Q: The target is a methyltransferase from Acidimicrobiales, with this sequence: MTATLATDRGVFSAGQVDTGSRLLLISGPPPVVGDRVIVDVGAGYGPIAVTLAKKNPGATIWAVEVNPRARQLCERNAIALGLTNVRVVTPEEFPENLTVDRIWSNPPIRIGKAPLRELLSSWLTRLAPAGSAHLVVQKNLGADSLAKWLIAEGYGVERRAAQKGFRILDVKPKAEL

The starting minibinder is: NDDDDDDEDGPEGLSPAERRIDIEKGIRDIARYDPEAAALIRRLVAAGASLNEIEDAIAAVIDSPKLFDKLIQ

A: All structures and outcomes here come from structure prediction, and no binding has been measured.

Q: Would E12D+P16N+D63N+I72L be expected to bind less well than the starting design?

A: No, it is predicted to bind better, and becomes the incumbent. Binder E12 had no stable partner, whereas the shorter D12 forms hydrogen bonds with target G165 and R167. N63 gives up a salt bridge to target R22, L72 adds contact with target T51, and N16 stays uninvolved. The loop's new anchor may help, but no mutation is isolated.

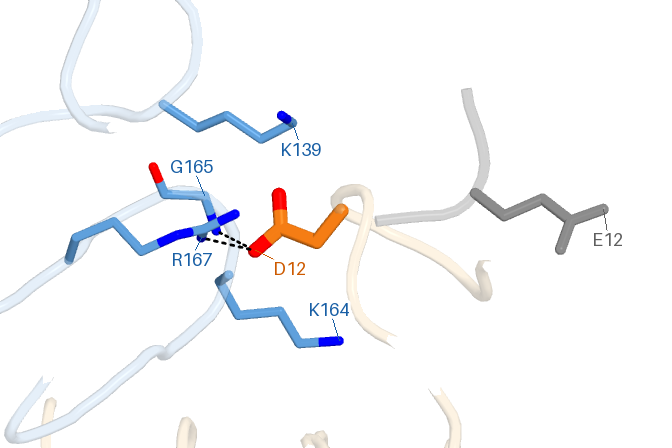
E12D near target G165 and R167, with the old binder overlaid on the new pose: old side chain gray, new orange, target residues blue. These views use one predicted model apiece and draw its polar contacts as dashes; the text counts only contacts that most of the models share.

Q: Does E18D+D22Y+K25W+L71R undermine what the incumbent does well?

A: Yes, severely: the model cannot place this mutant reliably. Binder E18 and D22 formed salt bridges with target R159, K25 bonded to its backbone, and L71 lay against target L25 and I26. Removing an acid near arginine and putting charge on a nonpolar patch are plausible causes.

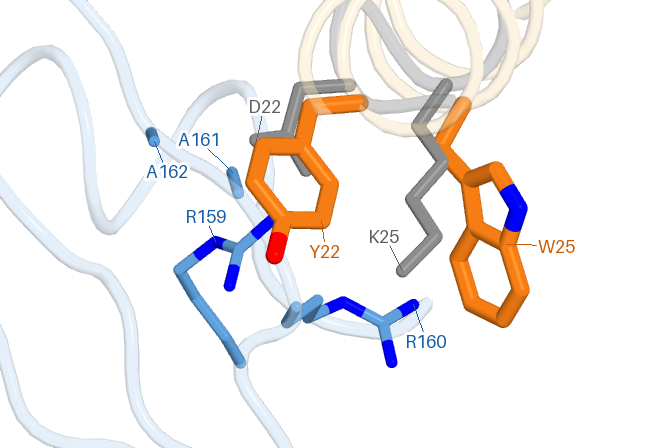
D22Y and K25W overlaid on the earlier pose, beside target R159 through A162.

Q: Can D12W+D22E+A59L+I62P be regarded as beneficial?

A: No, it is predicted to be highly detrimental. Binder W12 trades the hydrogen bond to target G165 for surface contact. E22 keeps its bridge to target R159 and L59 reaches target L23, but the pose shifts and binder E18 loses its bridge. Proline, lacking a backbone NH, may strain the binder's fourth helix.

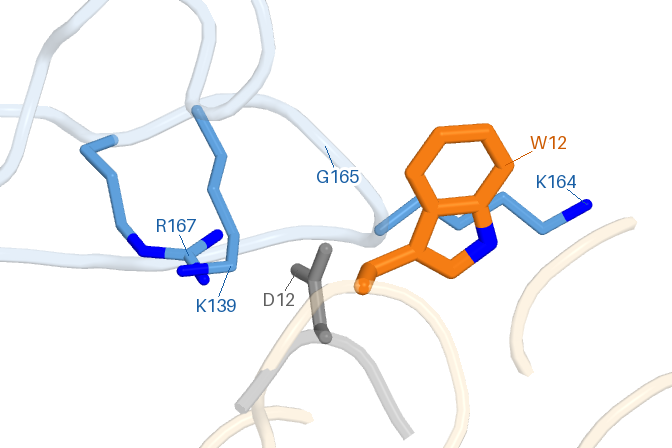
D12W beside target K164, G165 and R167.

Q: Is G26M a stronger or weaker binder than the incumbent?

A: Stronger, by prediction, so it takes over. Glycine in the binder's second helix made no lasting contact, while methionine reaches target L23. Some neighboring contacts rearrange, but the gain belongs to this mutation, probably because it covers a nonpolar spot and suits a helix better.

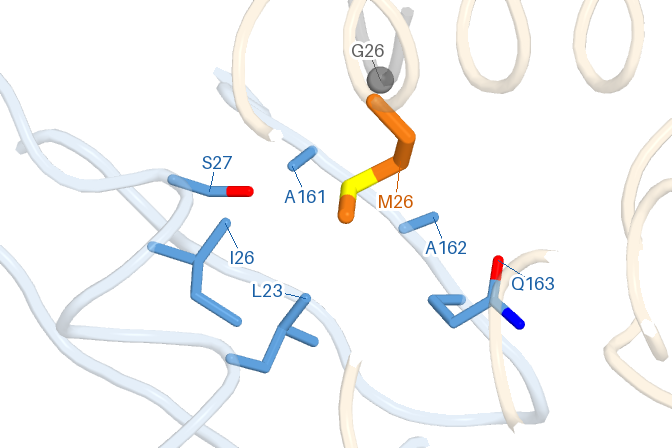
G26M among target L23, I26, S27 and Q163.

Q: Would R32K+L71K bind less well than the incumbent?

A: Yes, far less well in the model. Binder R32 donated a hydrogen bond to the backbone of target I26, which K32 fails to keep. K71 bonds to the backbone of target L25 but loses leucine's contact with I26. Both mutations loosen the hold on that residue, so either could be responsible.

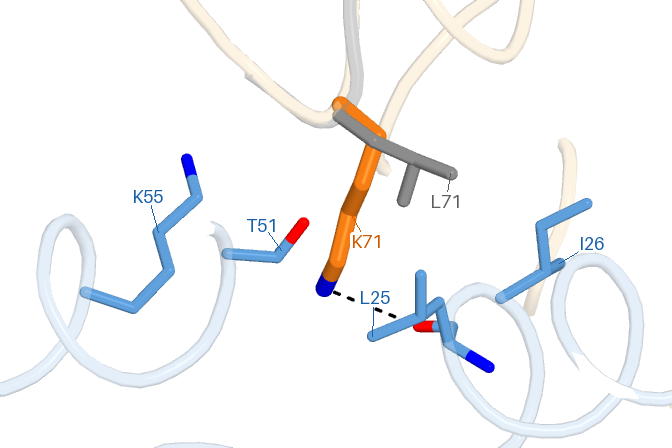
L71K with target L25, I26, T51 and K55.

Q: Does E55A+I62P+P65V+L67M undermine the incumbent?

A: Yes, badly, with no dependable predicted placement. Binder I62 and L67 both rested on target I26, E55 made a backbone hydrogen bond with target Q163, and P65 had no regular partner. Proline at 62 again might distort the helix, though it never appears alone.

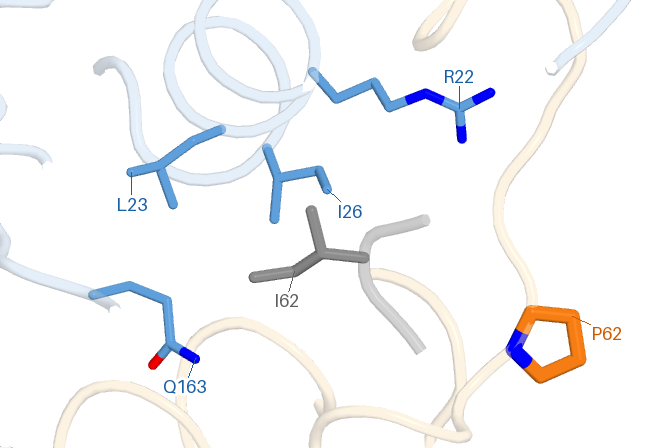
I62P overlaid on the earlier pose, near target R22, L23, I26 and Q163.

Q: Is D12T+E18Q+N63D+F68A beneficial?

A: No, it is predicted to be inconsequential, and the incumbent stays. Binder T12 keeps the backbone bond with target R167, and D63 still bonds to target T19. Q18 loses the salt bridge to target R159, and A68 sheds most of phenylalanine's contact with target V17 and R22. Those interactions seem dispensable, unless the other mutations compensate.

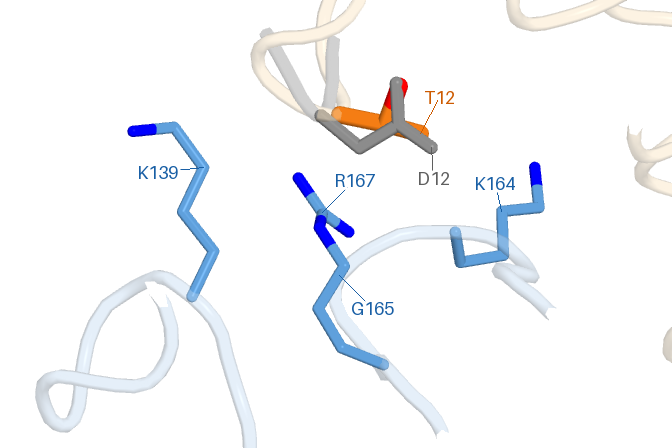
D12T near target K164, G165 and R167.

Q: Is L14V+I30W stronger or weaker?

A: Much weaker, according to the prediction. In the binder's loop, the shorter V14 draws away from target R167. W30 engages target I26 and S27, which isoleucine hardly reached, but binder D29 loses both and M26 leaves target L23. The bulky ring may displace useful neighbors.

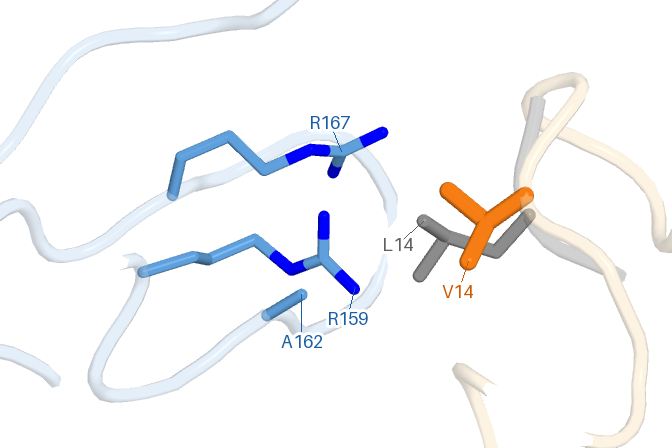
L14V near target R159, A162 and R167.

Q: Would A59P bind less well?

A: Yes, the model has it binding less well. Both alanine and proline only graze target Q163 and K164, while binder I62 swaps target Q163 for L23. These contacts explain little, and proline probably disturbs the binder's fourth helix.

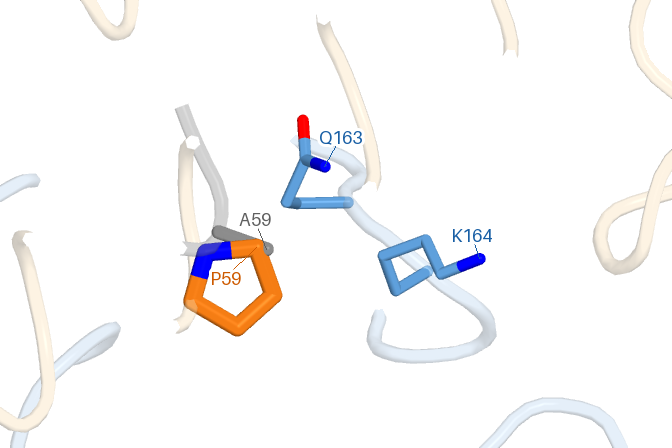
A59P beside target Q163 and K164.

Q: Does L14I+L71Y undermine the incumbent?

A: Yes, greatly, in the prediction. Binder I14 keeps the contact with target R167. Y71 retains target L25 and I26 and adds contact with T51, while binder L72 loses T51 and D29 loses I26. Tyrosine may crowd this patch, though its effect is not isolated.

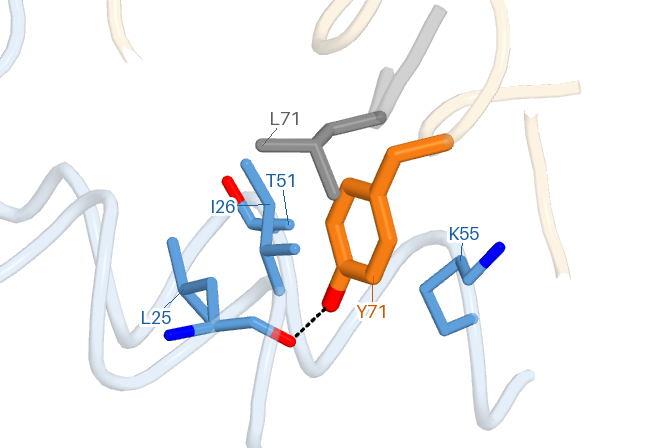
L71Y among target L25, I26, T51 and K55.

Q: Can D56E+N63F be considered beneficial?

A: No, the computed effect is strongly detrimental. Binder E56 preserves the salt bridge with target K164. F63 replaces asparagine's hydrogen bond to target T19 with a ring against T19, R22 and L23, and binder M26 loses L23. A small polar residue may fit better here.

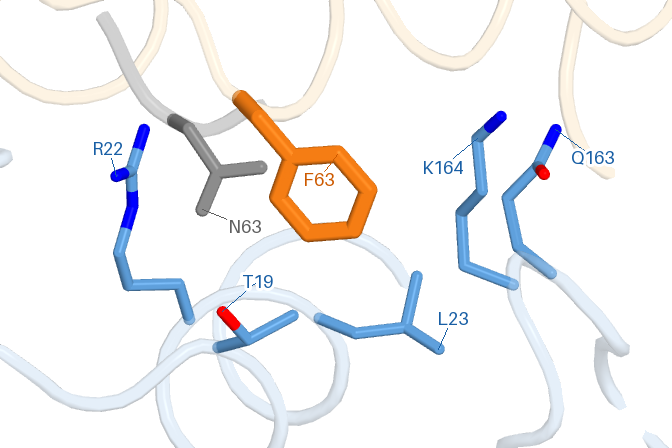
N63F beside target T19, R22 and L23.

Q: Is K25R stronger or weaker?

A: Neither: it is predicted to be about on par, and is not kept. Binder K25 only brushed target R159 and R160. Arginine gains a hydrogen bond to the backbone of R159 but brings like charges together, which may cancel the benefit.

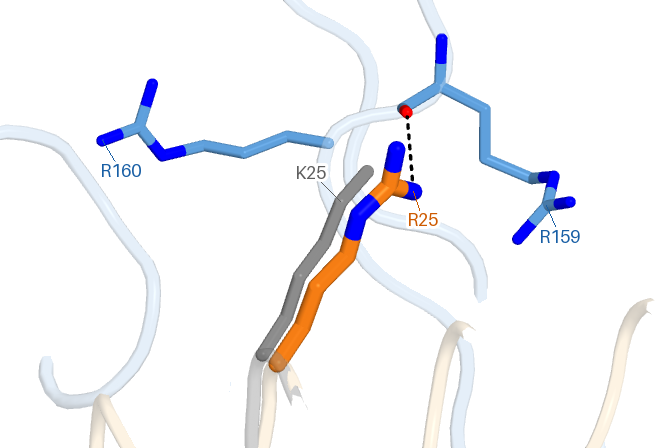
K25R next to target R159 and R160.

Q: Would I30F+R32H+E55Q+S64N bind less well?

A: Yes, much less well by prediction. Binder F30 gains contact with target I26, and Q55 keeps the backbone bond with target Q163. However, H32 loses the hydrogen bond to target I26, N64 loses serine's backbone bond with target R22, and binder I62 comes off I26. A poorer grip on that target helix is a plausible cause.

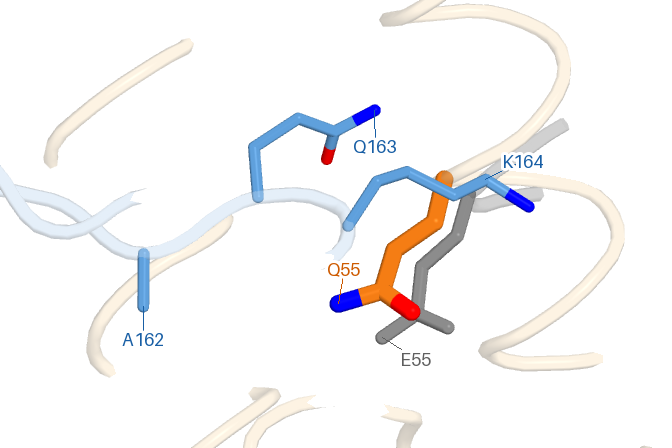
E55Q near target A162, Q163 and K164.

Q: Does L67D+L72S undermine the incumbent?

A: Yes, the predicted damage is large. In the binder's last helix, L67 covered target I26, and L72 met target T51 and K54. Aspartate finds no stable partner and serine makes only glancing contact, suggesting that this face needs nonpolar bulk.

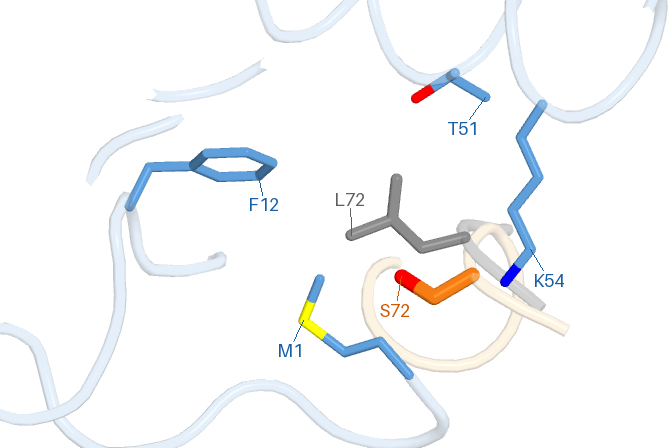
L72S with target M1, F12, T51 and K54.

Q: Is D12N+E55K+F68L+L71F beneficial?

A: No, it is modelled as very detrimental. Binder N12 loses its hold on target G165 and R167. K55 keeps its backbone bond but puts positive charge near target K164. L68 moves from target V17 and R22 to A14, while F71 keeps leucine's contacts and adds target T51. The detached loop may matter, but blame cannot be assigned.

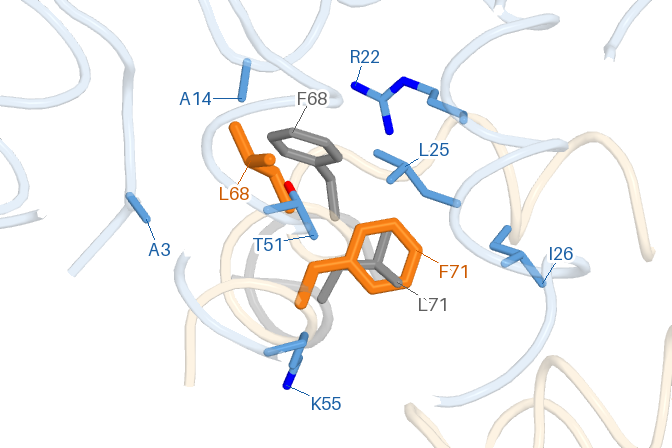
L71F and F68L near target A14, R22, L25, I26 and T51.

Q: Is A59M+I62V stronger or weaker?

A: Stronger in the prediction, making it the incumbent. Binder M59 reaches target L23 and K164, beyond alanine's slight contact. V62 keeps target I26 and the backbone bond with R22, and gains L23. The smaller valine may leave room for methionine, though neither is tested alone.

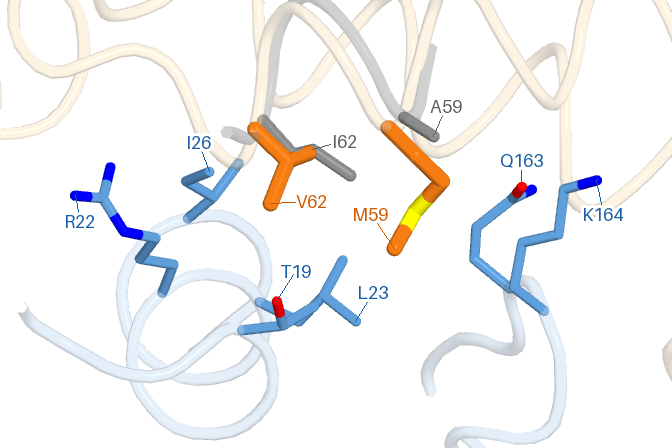
I62V and A59M around target R22, L23, I26, Q163 and K164.

Q: Which design is best overall?

A: That last mutant, E12D+P16N+G26M+A59M+I62V+D63N+I72L relative to the start, has a confidently modelled interface and is predicted to bind far better than the starting design.

Its sequence is: NDDDDDDEDGPDGLSNAERRIDIEKMIRDIARYDPEAAALIRRLVAAGASLNEIEDAIMAVVNSPKLFDKLLQ

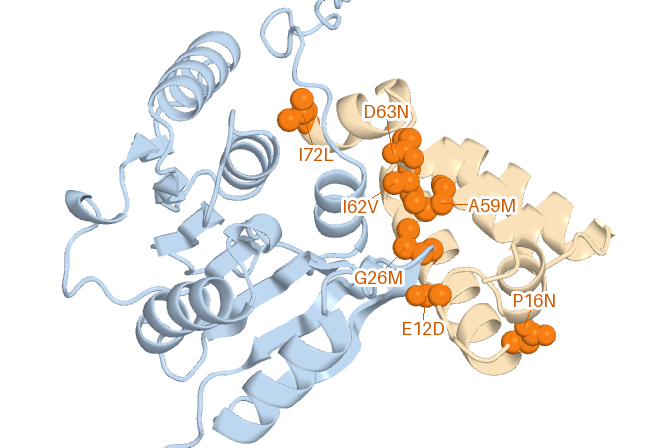
The final complex, with the target pale blue, the binder pale orange and side chains that differ from the start as orange spheres.

Q: What does this target want from a binder?

A: The predictions favor nonpolar cover for target L23, L25 and I26, supplied by binder M26, M59, V62, L67 and L71, with L72 against target T51. Methionine at 26 has the clearest support, since it helps on its own.

Around that core, they favor acids facing the target's basic residues: binder D22 with R159, D56 with K164, and D69 with R9. Hydrogen bonds complete the rim, from binder D12 to target G165 and R167, R32 to the backbone of target I26, and a small polar residue at 63 to target T19.

They disfavor proline in the binder's fourth helix. With less certainty, because these mutations come in combinations, they also disfavor aromatic rings at binder positions 30 and 63, replacing R32, polar residues at 67 and 72, and charged or aromatic replacements for L71.